Interviewer: The target is an archaeal protein phosphatase: MDEVAEGLFVGTVDDAGATERLYERGITTIVSVIRGAPAGGYPADVTVVTVPMLDGPQNDLERFEQAVSHVLSVLQTDESLLVHCSAGASRSPAVAATALALADDIGLEAAVDQLVTRRSAVDPHEALIRQAARVYTM

The starting nanobody, numbered sequentially along its chain, is: QVQLVESGGGLVQAGDSLRLSCAASGRLFSRSKMGWFRQAPGKERERVASITRFTGRTDYADSVKGRFTISRDNAKRTLYLQMNTLKPEDTAVYYCAAKRFGRPYYWGQGTQVTVSS

Designer: Every structure here is computed, and every verdict on binding comes from those predicted interfaces rather than from measurement.

Interviewer: What happens with K to A at position 33, in the binder's CDR1?

Designer: It is expected to hurt. K33 forms a salt bridge with the target's D105, and with alanine the complex cannot be modelled reliably. A methyl group is probably too short to engage this acidic loop.

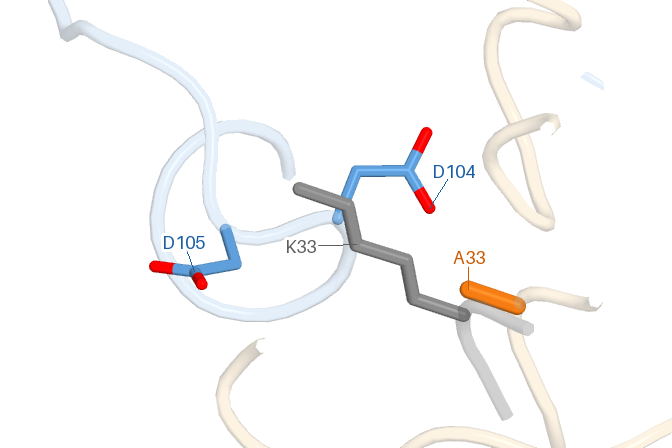
K to A at position 33 beside the target's D104 and D105, with the old side chain gray, the new one orange and target residues blue. These views use one predicted model apiece and draw its polar contacts as dashes; the discussion ignores those that don't recur across predictions.

Interviewer: And T to R at position 52, in CDR2?

Designer: That design is predicted to bind more weakly. T52 rests against the target's D104 and hydrogen-bonds to it. Arginine offers a complementary charge, yet no dependable binding arrangement emerges, perhaps because it is too long for the space.

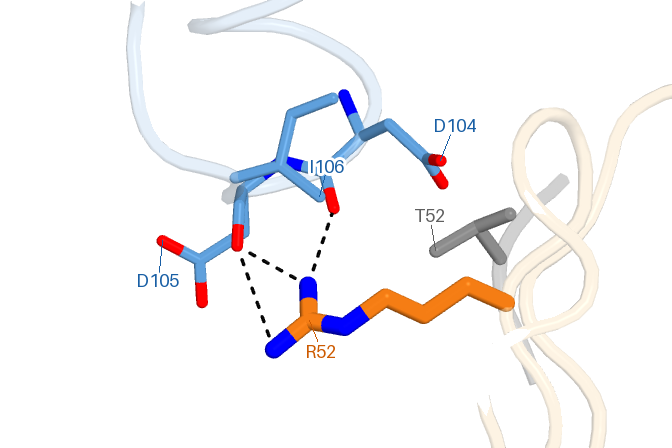
T to R at position 52, with the target's D104, D105 and I106.

Interviewer: What about R to F at position 53, also in CDR2?

Designer: It is predicted to bind much more tightly, and becomes the current lead. Arginine's salt bridge with the target's E6 gives way to a ring lying against that glutamate, while the backbone hydrogen bond to D104 survives. The binder's F54 now leans on E6 too, and its R31 bonds to the backbone of target T77. Covering an exposed loop residue may be worth more than pairing with its charge.

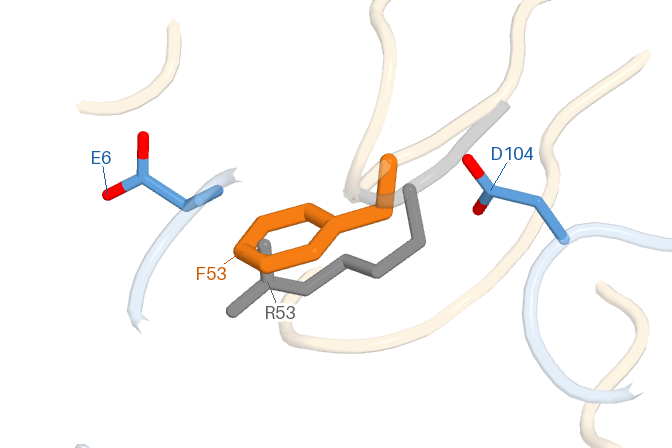
R to F at position 53, with the target's E6 and D104.

Interviewer: Suppose that position then goes from F to Q?

Designer: Weaker binding is predicted. Glutamine keeps the backbone bond to D104 but loses the packing on E6, suggesting that the ring's broad face matters. Elsewhere, the binder's R31 trades its packing and hydrogen bond with target D78 for a salt bridge, and its R100 lets go of target Q76.

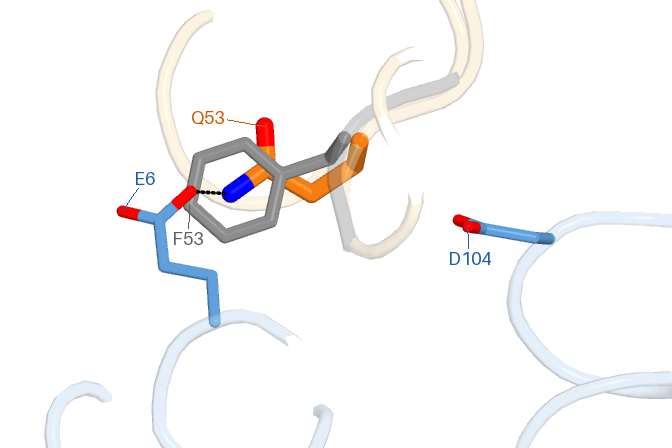
F to Q at position 53, with the target's E6 and D104.

Interviewer: How does T to S at position 52 fare?

Designer: It is expected to hurt badly, and the binder's placement becomes uncertain. Serine retains a hydroxyl that could bond to the target's D104, but lacks threonine's methyl. Taken with arginine, this suggests that the site needs threonine's particular shape.

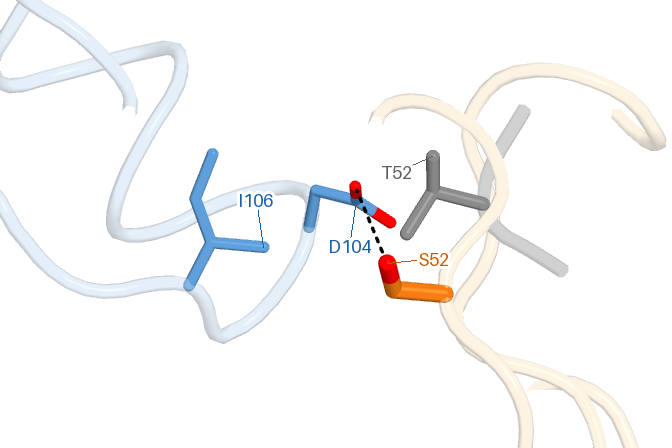
T to S at position 52, with the target's D104 and I106.

Interviewer: And T to Y at position 55, in CDR2?

Designer: Much weaker binding is predicted. T55 nestles against L100 and Q114 on the target's helices, and hydrogen-bonds to D104 through both backbone and side chain. Tyrosine gives no trustworthy complex, probably because its ring is too bulky here.

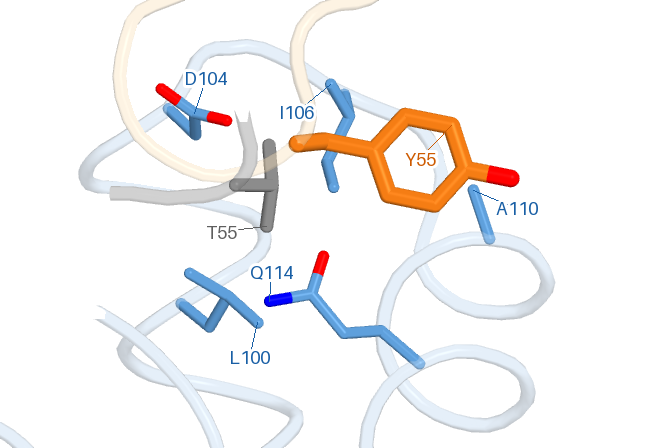
T to Y at position 55, with the target's L100, D104 and Q114.

Interviewer: The next step combines S to R at position 30, in CDR1, with R to F at position 100, in CDR3. What follows?

Designer: Predicted binding is about the same, so neither is kept. S30's hydrogen bond to the target's D78 dwindles to a glancing contact. At binder position 100, a bond to the backbone of target Q76 becomes ring packing on that residue, and the binder's R31 gains a bond to the backbone of target L75. Gains and losses may cancel.

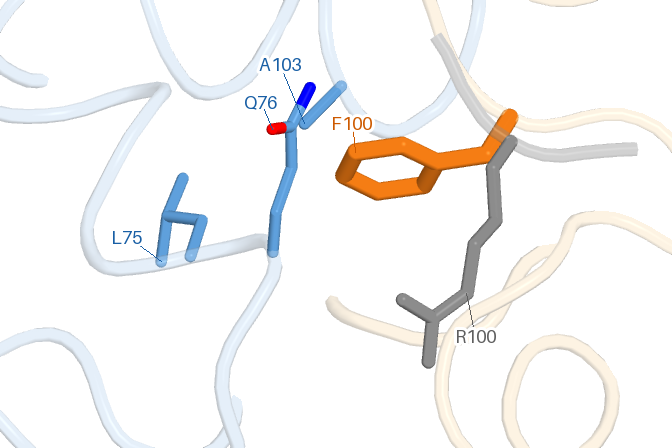
R to F at position 100, with the target's L75, Q76 and A103.

Interviewer: What does F to L at position 54, in CDR2, do?

Designer: This replacement is expected to hurt severely. F54 sits among the target's E6, L75, L100, A103 and D104, with backbone hydrogen bonds to E6 and D104. Leucine yields no convincing model. It is hydrophobic too, but probably cannot fill this pocket as a flat ring does.

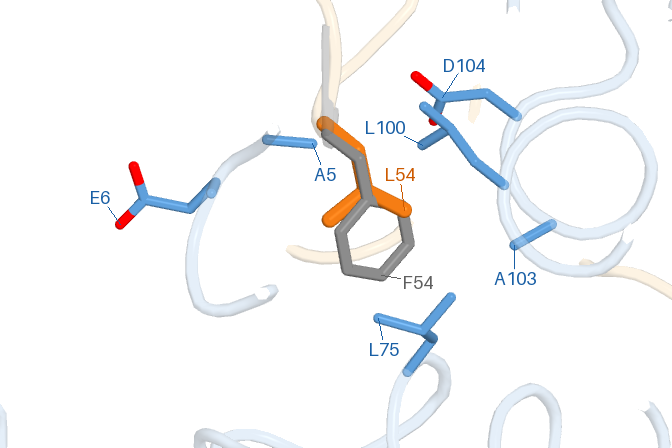
F to L at position 54, with the target's E6, L75, L100 and A103.

Interviewer: How about T to I at position 55 with R to Q at position 100?

Designer: Predicted binding hardly changes, and the current lead stays. Isoleucine, branched like threonine, preserves the packing on target L100 and Q114 and the backbone bond to D104, though not the side-chain bond. Glutamine loses the bond to target Q76, and the binder's R57 leaves target I106. Those contacts seem dispensable, at least in this combination.

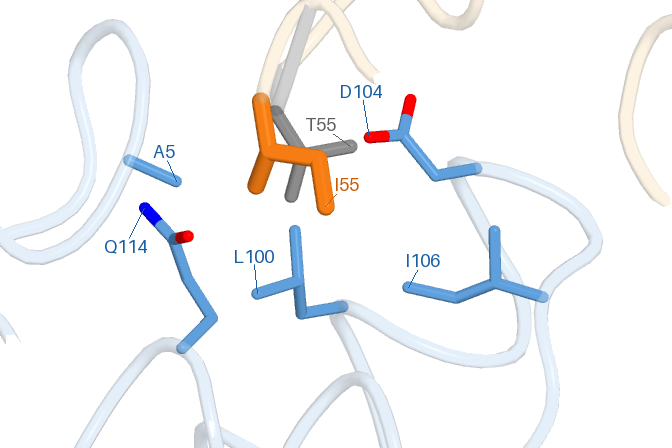
T to I at position 55, with the target's L100, D104 and Q114.

Interviewer: And F to Y at position 54?

Designer: The design is predicted to bind far more weakly, with no reliable placement. Tyrosine adds only a hydroxyl, but the largely nonpolar pocket around the target's L75 and L100 may accommodate it poorly.

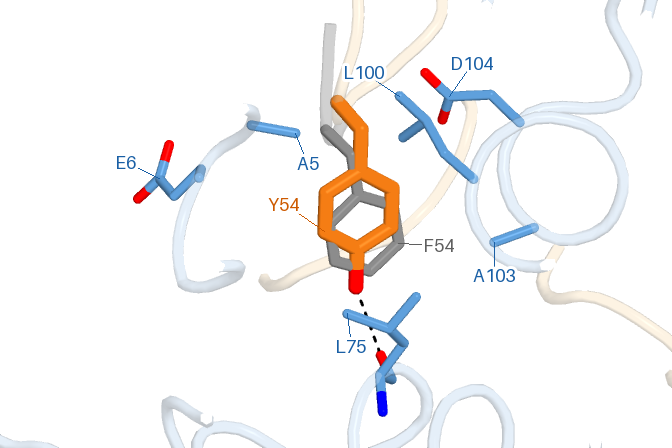
F to Y at position 54, with the target's L75, L100 and A103.

Interviewer: What about K to Y at position 33?

Designer: It is expected to hurt greatly. In the current lead, lysine makes a salt bridge with the target's D105 and bonds to its backbone. Tyrosine leaves the complex poorly defined, possibly because a large, rigid ring cannot fit against that loop.

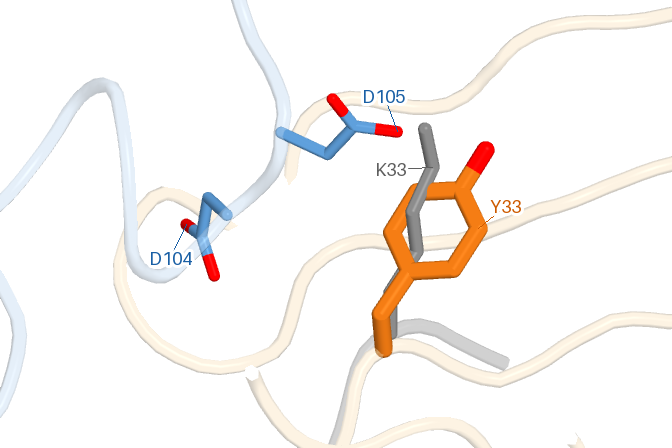
K to Y at position 33, with the target's D104 and D105.

Interviewer: Now K to I at position 33, together with R to L at position 57, in CDR2?

Designer: The pair is predicted to bind more tightly, and both enter the current lead. Isoleucine replaces lysine's polar links with packing against the target's D104 and D105, while leucine rests on target I106 as arginine did. The binder's F54 gains contact with target A5, and its T55 with I106, although backbone bonds from F54 to E6 and from R31 to D78 disappear. A snugger fit may explain the gain, but this step cannot divide the credit.

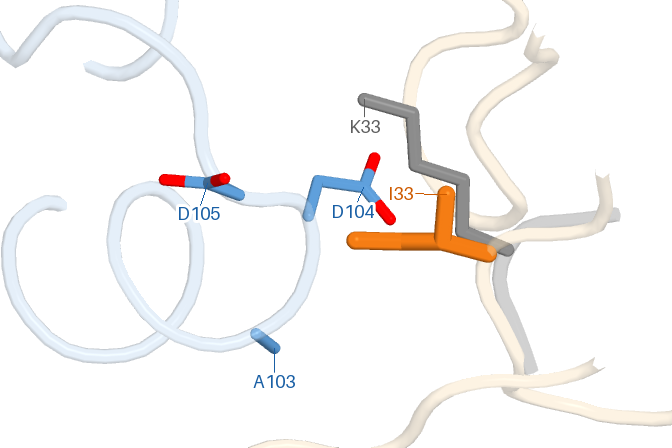
K to I at position 33, with the target's A103, D104 and D105.

Interviewer: What comes of G to D at position 56, in CDR2?

Designer: It is expected to help, and is carried forward. Neither residue makes lasting contact with the target, so the contacts do not explain why.

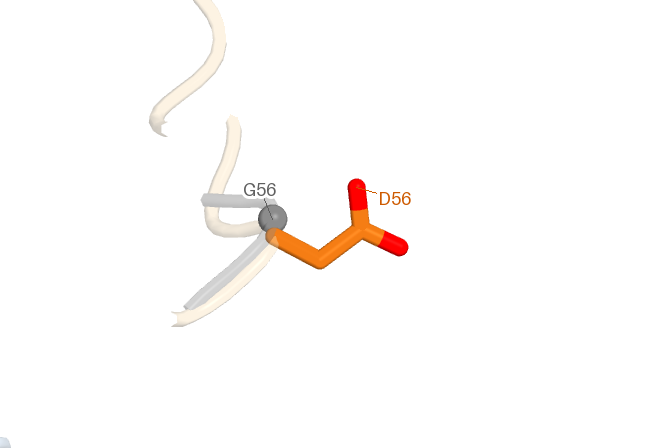
G to D at position 56, with no target residue near enough to be drawn.

Interviewer: And F to R at position 54?

Designer: Far weaker binding is predicted. The ring now fills the space between the target's A5, E6, L75, L100, A103 and D104, while its backbone bonds to D104 and Q114. Arginine produces no credible complex, plausibly because it brings a charge into greasy surroundings.

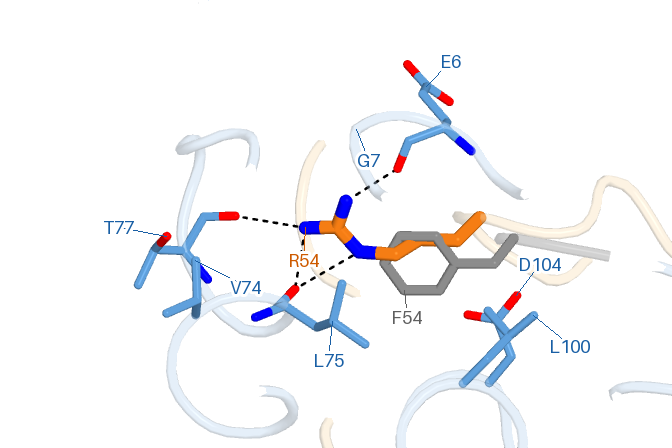
F to R at position 54, with the target's E6, L75, L100 and D104.

Interviewer: What does I to L at position 33 change?

Designer: It is expected to hurt. Isoleucine presses against the target's D104 and D105, whereas leucine only grazes them. The two are isomers, so branching close to the backbone probably puts the bulk where it is needed.

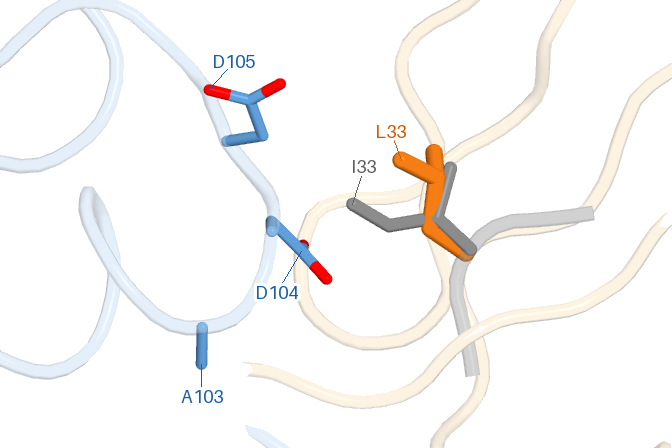
I to L at position 33, with the target's A103, D104 and D105.

Interviewer: How do F to M at position 54 and R to Y at position 100 fare together?

Designer: That design is predicted to bind much more weakly and cannot be placed with confidence. It gives up both the ring in the pocket and the arginine that bonds to target Q76. Earlier steps make position 54 the likelier cause, but neither replacement is isolated.

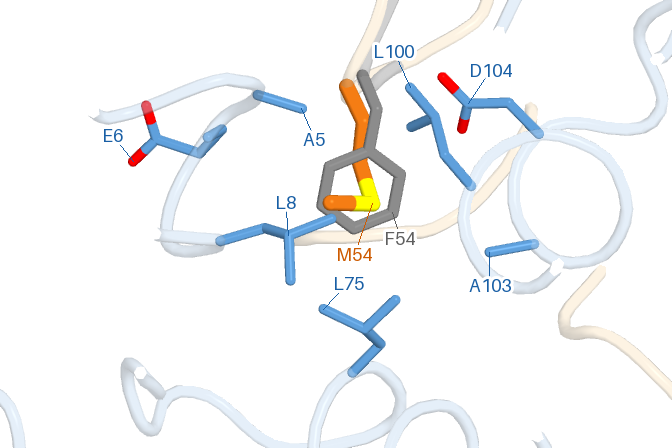
F to M at position 54, with the target's E6, L75, L100 and A103.

Interviewer: What if position 33 goes from I back to K?

Designer: Weaker binding is predicted. The salt bridge with the target's D105 returns, but the packing on D104 and D105 goes. This isolates position 33: in the current lead, isoleucine's fit appears to outweigh lysine's charge.

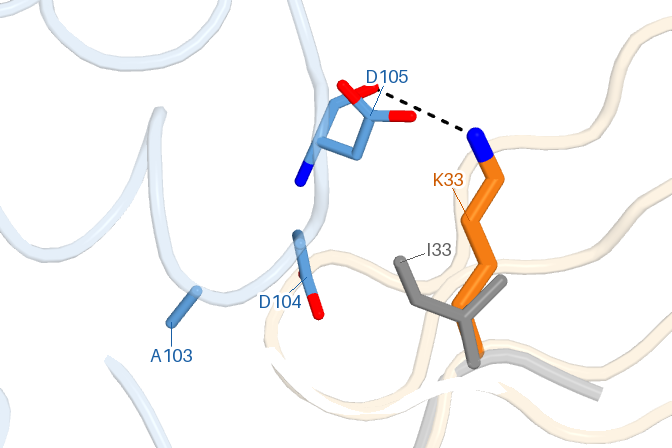
I to K at position 33, with the target's A103, D104 and D105.

Interviewer: And F to Y at position 54, in the current lead?

Designer: It is expected to hurt badly here too. This time tyrosine keeps phenylalanine's contacts and adds a hydrogen bond to the backbone of target L75. However, the binder's T52 loses its bond to D104, and its T55 leaves Q114. Making room for the hydroxyl may displace the rest of CDR2.

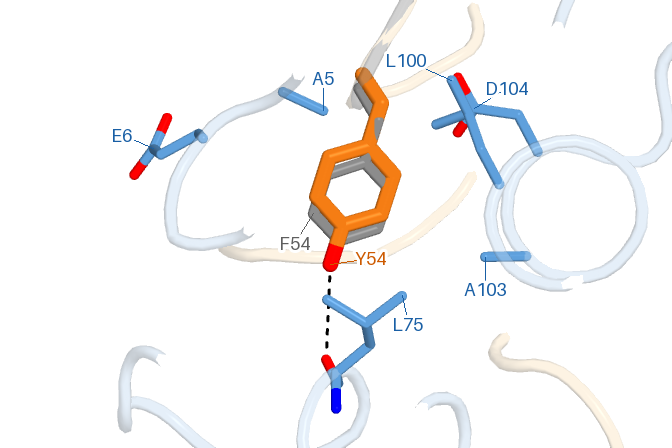
F to Y at position 54, with the target's L75, L100, A103 and D104.

Interviewer: Which design comes out best overall?

Designer: The one carrying I33, F53, D56 and L57. It has a confidently modelled interface and is predicted to bind much more tightly than the start.

Its sequence is: QVQLVESGGGLVQAGDSLRLSCAASGRLFSRSIMGWFRQAPGKERERVASITFFTDLTDYADSVKGRFTISRDNAKRTLYLQMNTLKPEDTAVYYCAAKRFGRPYYWGQGTQVTVSS

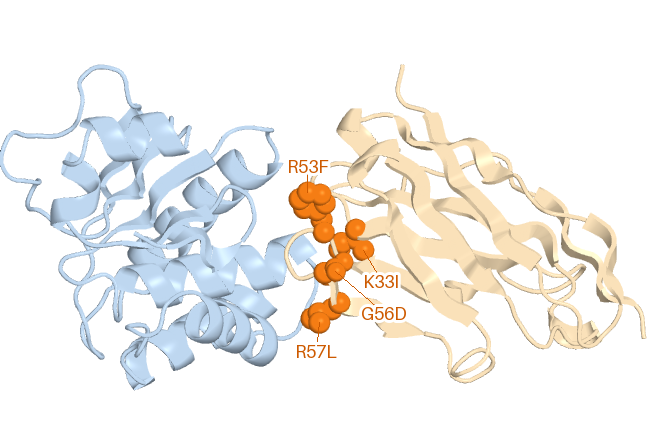
The whole final complex, with the target pale blue, the binder pale orange and side chains that differ from the start as orange spheres.

Interviewer: What does this target want from a binder?

Designer: The predictions favor a CDR2 fitted closely around the target's D104. That means threonine at binder position 52, a phenylalanine ring at 53 against target E6, and phenylalanine at 54 in the pocket by target L75, L100 and A103. Position 55 appears to suit a compact, branched side chain. Isoleucine is preferred at 33, and aspartate at 56 for reasons that remain unclear, while leucine at 57 is never assessed alone.

Around this core, the binder's R31 bonds to the backbone of target V74, T77 and E79, and its F101 rests on target L72 and L102, though neither is varied. Binder positions 30 and 100 look more forgiving, judging only from paired replacements.

The predictions argue against replacing T52 or F54, even with close relatives, and against tyrosine at 33 or 55. They also discourage choosing residues by charge alone: beside the target's E6 and D105, well-fitting nonpolar side chains come out ahead of salt bridges.